Designing an antibody against a SpoVT-AbrB domain protein

How does an antibody grip a surface where acids, bases and greasy side chains lie side by side? That is the problem posed by this site, built largely from strands and loops, on a SpoVT-AbrB domain-containing protein from Paenibacillus. Every structure here, and the effect of every edit, comes from prediction rather than measurement.

Our target: MLKELKIAIDKQQQVSVRTKDGEITVGLPKHSTDPERVKIYTPNEVVSVPLNEINHVMRIIGLPVK

Our starting Fv: VH: EVQLVESGGGLVQPGGSLRLSCAASGFTFSSYSMNWVRQAPGKGLEWVSYISRDSSRIYYADSVKGRFTISRDNAKNSLYLQMNSLRAEDTAVYYCARGVYYDDSDNPLEGGAYWGQGTLVTVSS VL: DIVMTQSPLSLPVTPGEPASISCRSSQSLLLIEPYTMLDWYLQKPGQSPQLLIYLASNRASGVPDRFSGSGSGTDFTLKISRVEAEDVGVYYCMQTRSRRTFGQGTRLEIK

In silico complex, binder last:
């Protein structure tokens, strides 16, 4: 889970992040100044997500493969 | 036992204001997103507003945006709805509703969302 | 806002028979694979609503397996394989793709 997030930050890849409250955030993850959080850049807003609330992370690879 | 108790409803004239409260007990309030949902007498459900666990995400229905403000106080286990510029079409029972909580394997830990009993808001001249 | 349209609005059923409720959205509810942002709720008489199905097809915990959700894009269906007396109430679909919007509700009654 956190390993996928680190890879996505390093490779500048979008992710889908599902938190324990059921919200799904799709965007570009970047480091936060708070080491217990990650910032997800969406088209409309920047969402600051506590790492301990993350249930699932999926990297979104730009190639169309099913 | 999970309880959600709404209060603050009443009769108000058009253009007036009310503040609704929802007191939570029997669960870890700070772990859940919260919603306000309303139901006009004899009508269906209408979602009003959403707030995430840490208030970092807040959304409103178009019908209330700019007039209503959702907030929460996790230390007091309380959810609020400030309603300004009230209109006749805001007449409804207002429910606070707890979102689902998911475990680490993406499964919901509870069989459904919990809702309070509702508080009636009547906007009439 | 995304408009949710349910049909039928009233659904009389014989106990033991299947029931099917349709929900259609004005826009696709696909956020990103595999997340389709559609939930189903039941409001039993005199009770607050309860979650039945989340993300289009997943049963909430404690919901009997006679309930199932299906569909994608803009067309969704809630099915009850064998209706029981306790299933009476009003069924709502709700989209969570962009904010939240309920359908009008489908009143299920025993005839």

Numbering is sequential along each chain. Antibody residues are marked VH or VL, and unmarked residues belong to the target. Each mutant is compared with the reference, the best design so far, and an edit is kept only when its mutant becomes the reference.

VH Pro108, in CDR-H3, has no lasting contact with the target. Which way does P108S shift predicted affinity? Downward, and the mutant has no dependable placement. Contacts don't explain this, though proline may help shape the loop in this design.

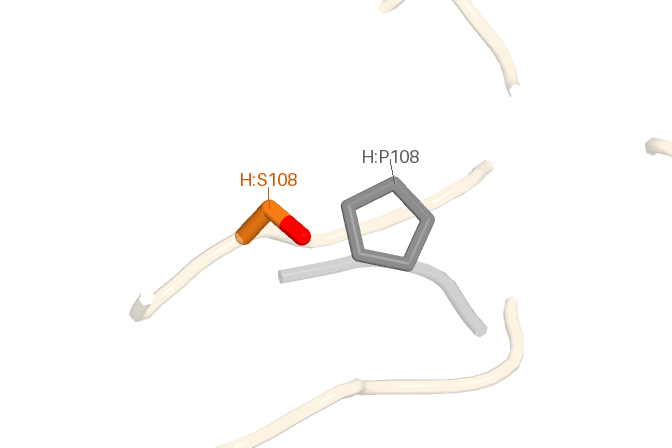
VH P108S laid onto the reference pose, old side chain gray and new orange, with no target residue (blue elsewhere) close enough to draw. Here and below, any dashes link polar atoms that lie close in one sampled model; some don't hold up in repeat predictions, and the text doesn't count them.

VH Tyr102, also in CDR-H3, lies against Lys20, Asp21 and Gly22, sharing a backbone hydrogen bond with Lys20. How should Y102I bind compared with the reference? More weakly, by prediction, with no clear binding mode. Branched isoleucine may fit this target loop less well than a flat ring.

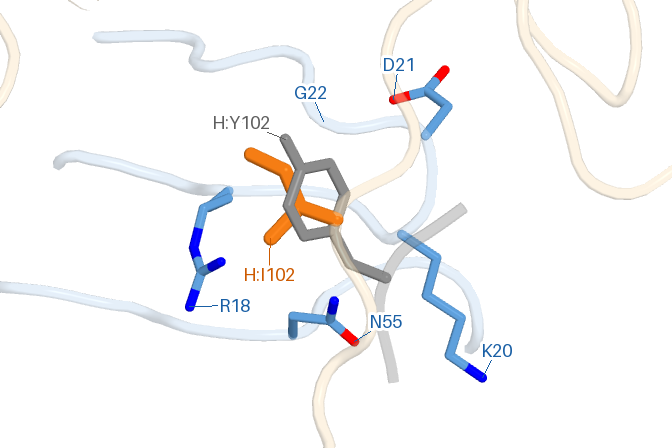
VH Y102I beside target Lys20, Asp21 and Gly22.

VL Tyr35, in CDR-L1, rests on Arg18 and Ile24. Is Y35I a better binder, a worse one, or equivalent? Far worse, as modelled, and its position is uncertain. Hydrophobic character alone is apparently not enough here.

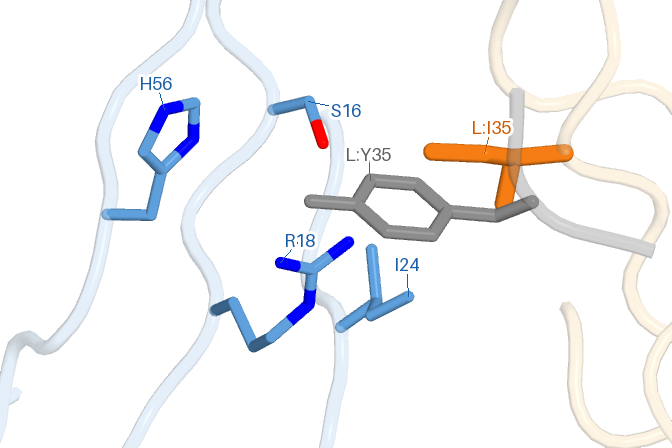
VL Y35I with target Ser16, Arg18, Ile24 and His56.

VH Arg53, in CDR-H2, presses against helical Glu53 and forms a salt bridge with it. Where does R53Y send affinity? Predicted affinity drops, and no convincing complex emerges. Tyrosine keeps the bulk but presumably cannot replace the positive charge.

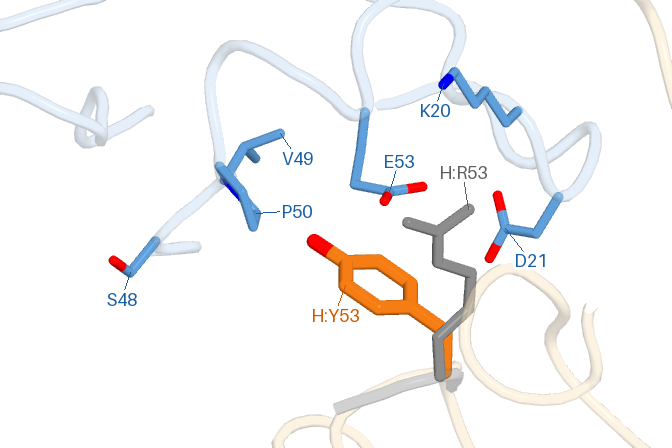
VH R53Y near target Lys20, Asp21, Pro50 and Glu53.

VH Tyr59, in CDR-H2, just grazes Glu45. How does Y59D compare with the reference? It is expected to bind more weakly and cannot be placed reliably. The ring may be missed, and an acid beside Glu45 invites repulsion.

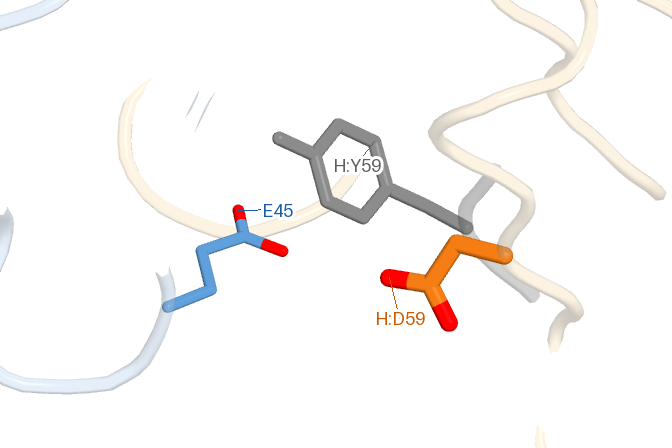
VH Y59D beside target Glu45.

VH Val100, in CDR-H3, lightly brushes Lys20 and Asp21. Is V100F better, worse or equivalent? A worse binder, the prediction says, with its orientation unresolved. There may be too little room for a ring.

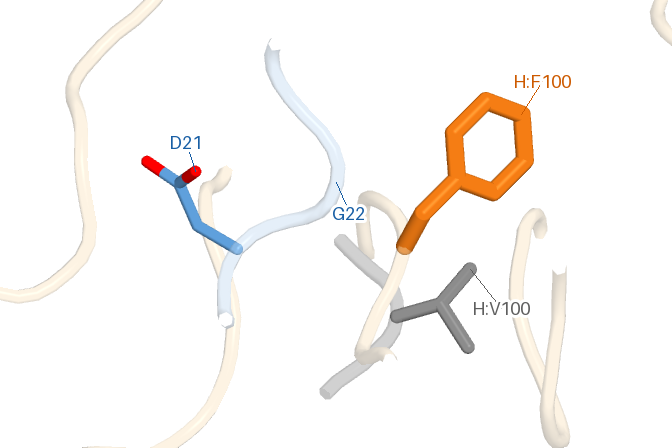
VH V100F near target Asp21 and Gly22.

VH Arg57, in CDR-H2, forms a salt bridge with Glu23, hydrogen-bonds to Thr25 and lies across Thr25 and Val47. Which way does R57T move affinity? Downward in the computation, leaving no trustworthy arrangement. Threonine is probably too short to span these strand residues.

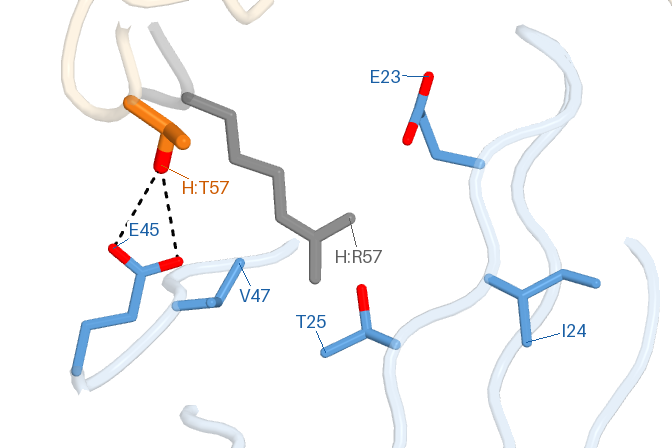
VH R57T with target Glu23, Thr25 and Val47.

Return to VL Tyr35, on Arg18 and Ile24. How does Y35P bind? About as the reference does, by prediction, so tyrosine stays. Proline only skims Arg18, while VL Ile32 and VL Glu33 gain contact with Met58. VH Arg57 loses its bridge to Glu23, VH Asp106 its packing against Arg18, and VL Ile32 its contact with Val26. Perhaps proline rearranges the loop to offset the missing ring in a way isoleucine cannot.

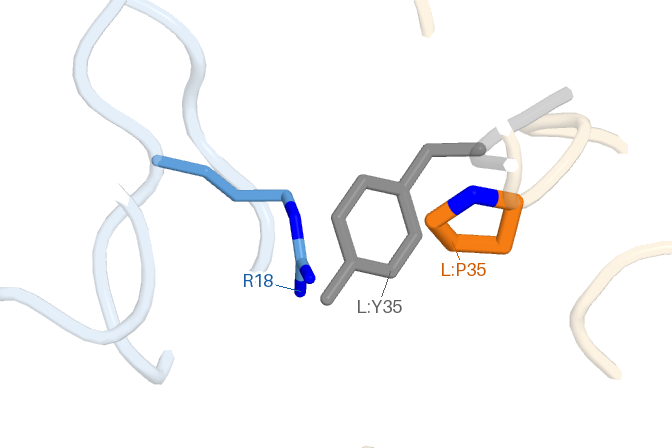
VL Y35P near target Arg18, with the old binder laid onto the new pose.

Now put a polar side chain in place of VH Tyr102, against Lys20, Asp21 and Gly22. Is Y102Q better, worse or equivalent? A far worse predicted binder, without a settled placement. Since isoleucine also falls short, the aromatic ring itself seems to matter.

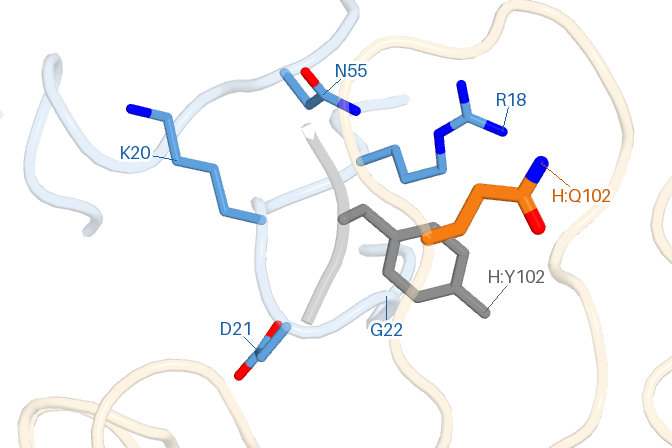
VH Y102Q beside target Lys20, Asp21 and Gly22.

VL Glu33, in CDR-L1, makes only glancing contact with Met58. In which direction does E33A shift affinity? Neither; predicted affinity is about unchanged, and the reference stands. Alanine brushes Met58 too, while VH Arg57 loses its bridge to Glu23. Neither that bridge nor the VL glutamate appears essential.

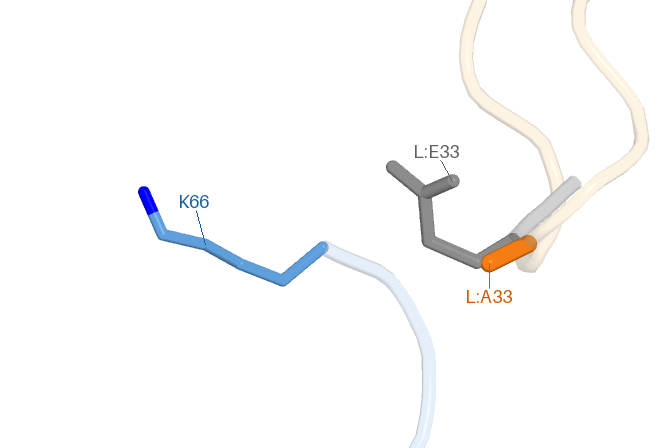
VL E33A with target Lys66.

VH Asp103, in CDR-H3, makes a backbone hydrogen bond with Asn55. How does D103I bind compared with the reference? More tightly, as modelled, and it becomes the new reference. Isoleucine nestles against Arg18, Lys20, Gly22 and Asn55, and the antibody shifts. VH Arg53 gains packing with Lys20 and a backbone hydrogen bond with Asp21, while VH Asp54 trades its Arg37 salt bridge for contact with Glu53. VH Arg57 loses its Glu23 bridge, and VH Tyr101 leaves Lys20. Arginine and lysine have long hydrocarbon stems, and covering them plausibly outweighs these losses.

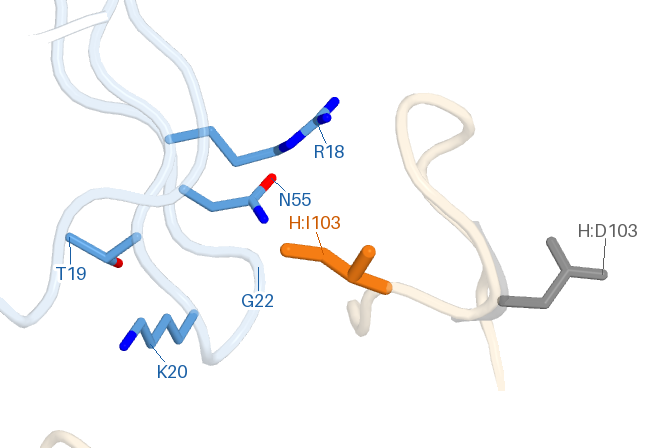
VH D103I among target Arg18, Lys20, Gly22 and Asn55, with the old binder laid onto the new pose.

With D103I carried forward, VH Arg53 engages Lys20 and Asp21 as well as bridging to Glu53. Is R53S better, worse or equivalent? Far worse in predicted binding, with no credible complex. Serine lacks both reach and charge, and the tyrosine result suggests that size alone would not suffice.

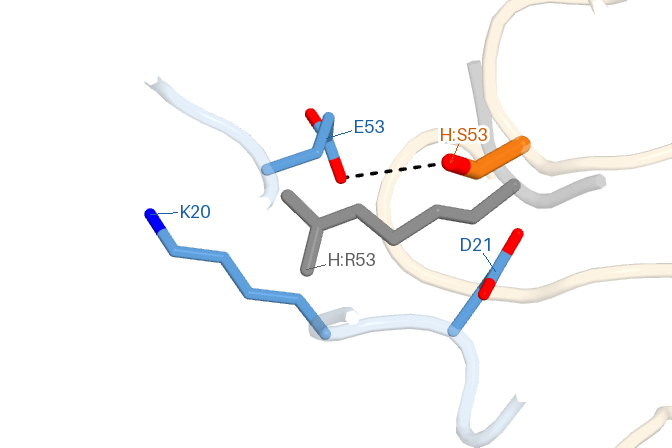
VH R53S with target Lys20, Asp21 and Glu53.

Next door, VH Asp54 sits against Glu53, acid beside acid. Where does D54E take affinity? Steeply downward, by prediction, and the geometry becomes uncertain. The longer side chain may crowd the two negative charges together.

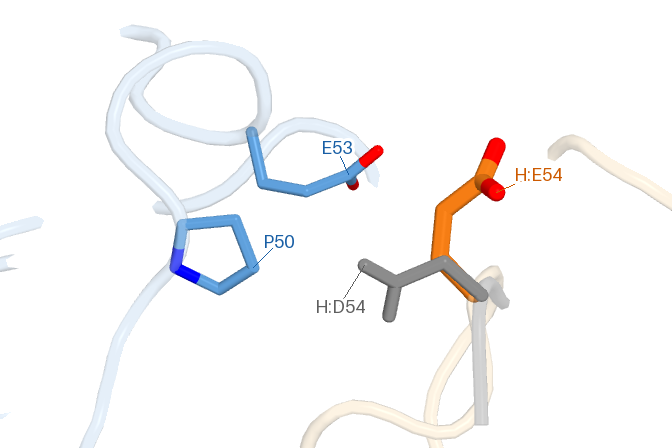
VH D54E laid onto the reference pose, near target Pro50 and Glu53.

In the shifted complex, VH Tyr102 merely grazes Asp21 and Gly22. How does Y102I fare now? It is predicted to bind far more weakly and finds no clear seat. Such light contacts hardly explain that, so the ring may also support the shape of CDR-H3.

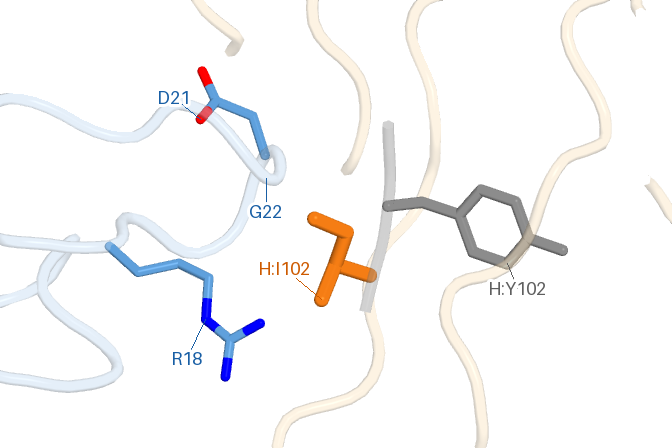
VH Y102I near target Arg18, Asp21 and Gly22.

Its neighbor VH Tyr101 also just reaches Asp21 and Gly22. Is Y101H better, worse or equivalent? A far worse binder in the computation, with no reliable orientation. A smaller, more polar ring apparently cannot stand in for tyrosine.

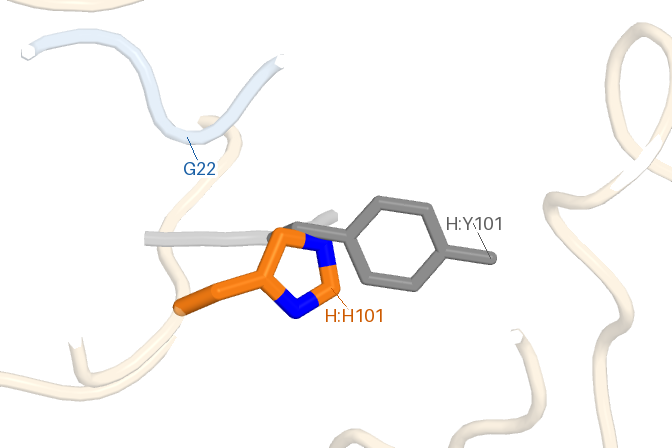
VH Y101H beside target Gly22.

VH Tyr59 now leans on Glu45 and hydrogen-bonds to it. Which way does Y59S shift affinity? Predicted affinity falls sharply, and the complex is poorly defined. Serine keeps a hydroxyl but, like aspartate, probably lacks the ring's reach and packing surface.

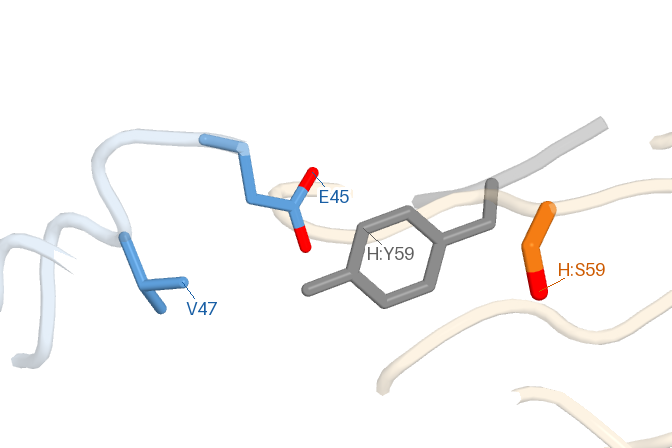
VH Y59S with target Glu45 and Val47.

Suppose VH Tyr101, at the fringe of Asp21 and Gly22, loses only its hydroxyl. How does Y101F bind? Far more weakly than the reference, as modelled, and without a firm placement. Together with histidine, this suggests that the hydroxyl matters, though the target contacts don't show why.

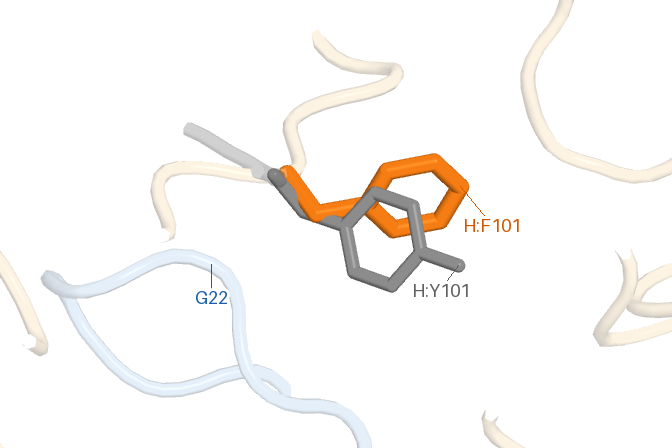
VH Y101F beside target Gly22.

VH Pro108 still makes no regular contact with the target. With D103I present, is P108S better, worse or equivalent? A better predicted binder, and it becomes the reference. Serine only brushes Arg18, but neighboring VH Asn107 gains a hydrogen bond to Asn55. The same edit hurts the starting design, so freeing the backbone may pay only once VH Ile103 anchors the loop.

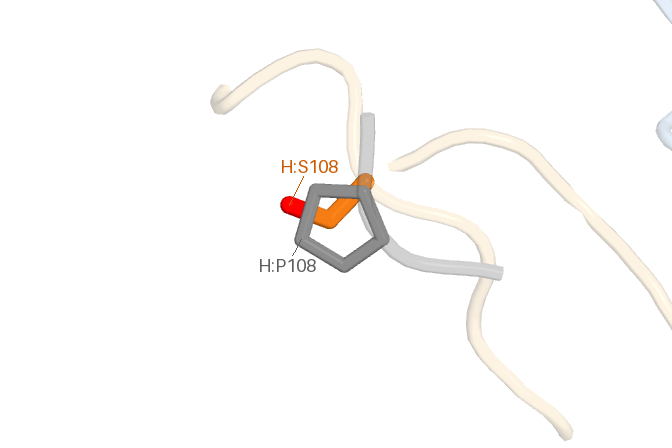
VH P108S, with no target residue close enough to draw.

The best design overall is VH D103I/P108S. It is predicted to bind far better than the start, with moderate confidence in its interface.

Its sequence: VH: EVQLVESGGGLVQPGGSLRLSCAASGFTFSSYSMNWVRQAPGKGLEWVSYISRDSSRIYYADSVKGRFTISRDNAKNSLYLQMNSLRAEDTAVYYCARGVYYIDSDNSLEGGAYWGQGTLVTVSS VL: DIVMTQSPLSLPVTPGEPASISCRSSQSLLLIEPYTMLDWYLQKPGQSPQLLIYLASNRASGVPDRFSGSGSGTDFTLKISRVEAEDVGVYYCMQTRSRRTFGQGTRLEIK

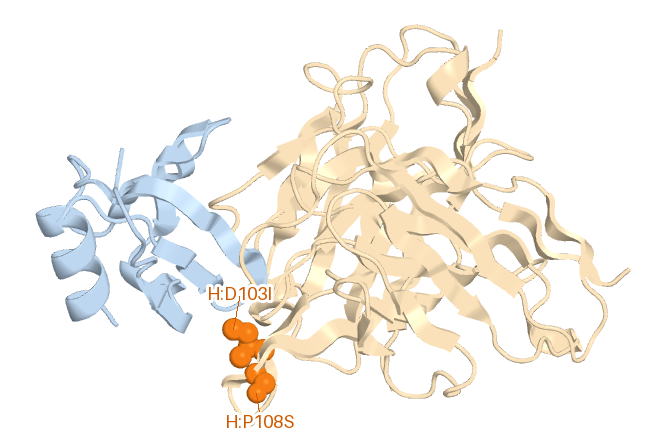
The final complex, target pale blue and binder pale orange, with the VH D103I/P108S side chains as orange spheres.

So what does this target want? The predictions favor a hydrophobic side chain, VH Ile103, against Arg18, Gly22 and Asn55. Alongside it they favor VH Ser108, with VH Asn107 hydrogen-bonding to Arg18 and Asn55. In CDR-H2 they favor long side chains with polar tips: positive VH Arg53 at Asp21 and Glu53, VH Arg57 across Thr25 and Val47, and VH Tyr59 at Glu45. VH Tyr50 and VL Arg100 meet Glu23, while VL Leu31 and VL Ile32 cover the greasy patch of Ile24, Val26 and Ile60, although no mutant tests these four antibody positions.

The predictions argue against lengthening VH Asp54 beside Glu53, enlarging VH Val100 to phenylalanine, or exchanging VL Tyr35 for isoleucine. They also favor keeping VH Tyr101 and VH Tyr102, however little of the target those rings seem to touch.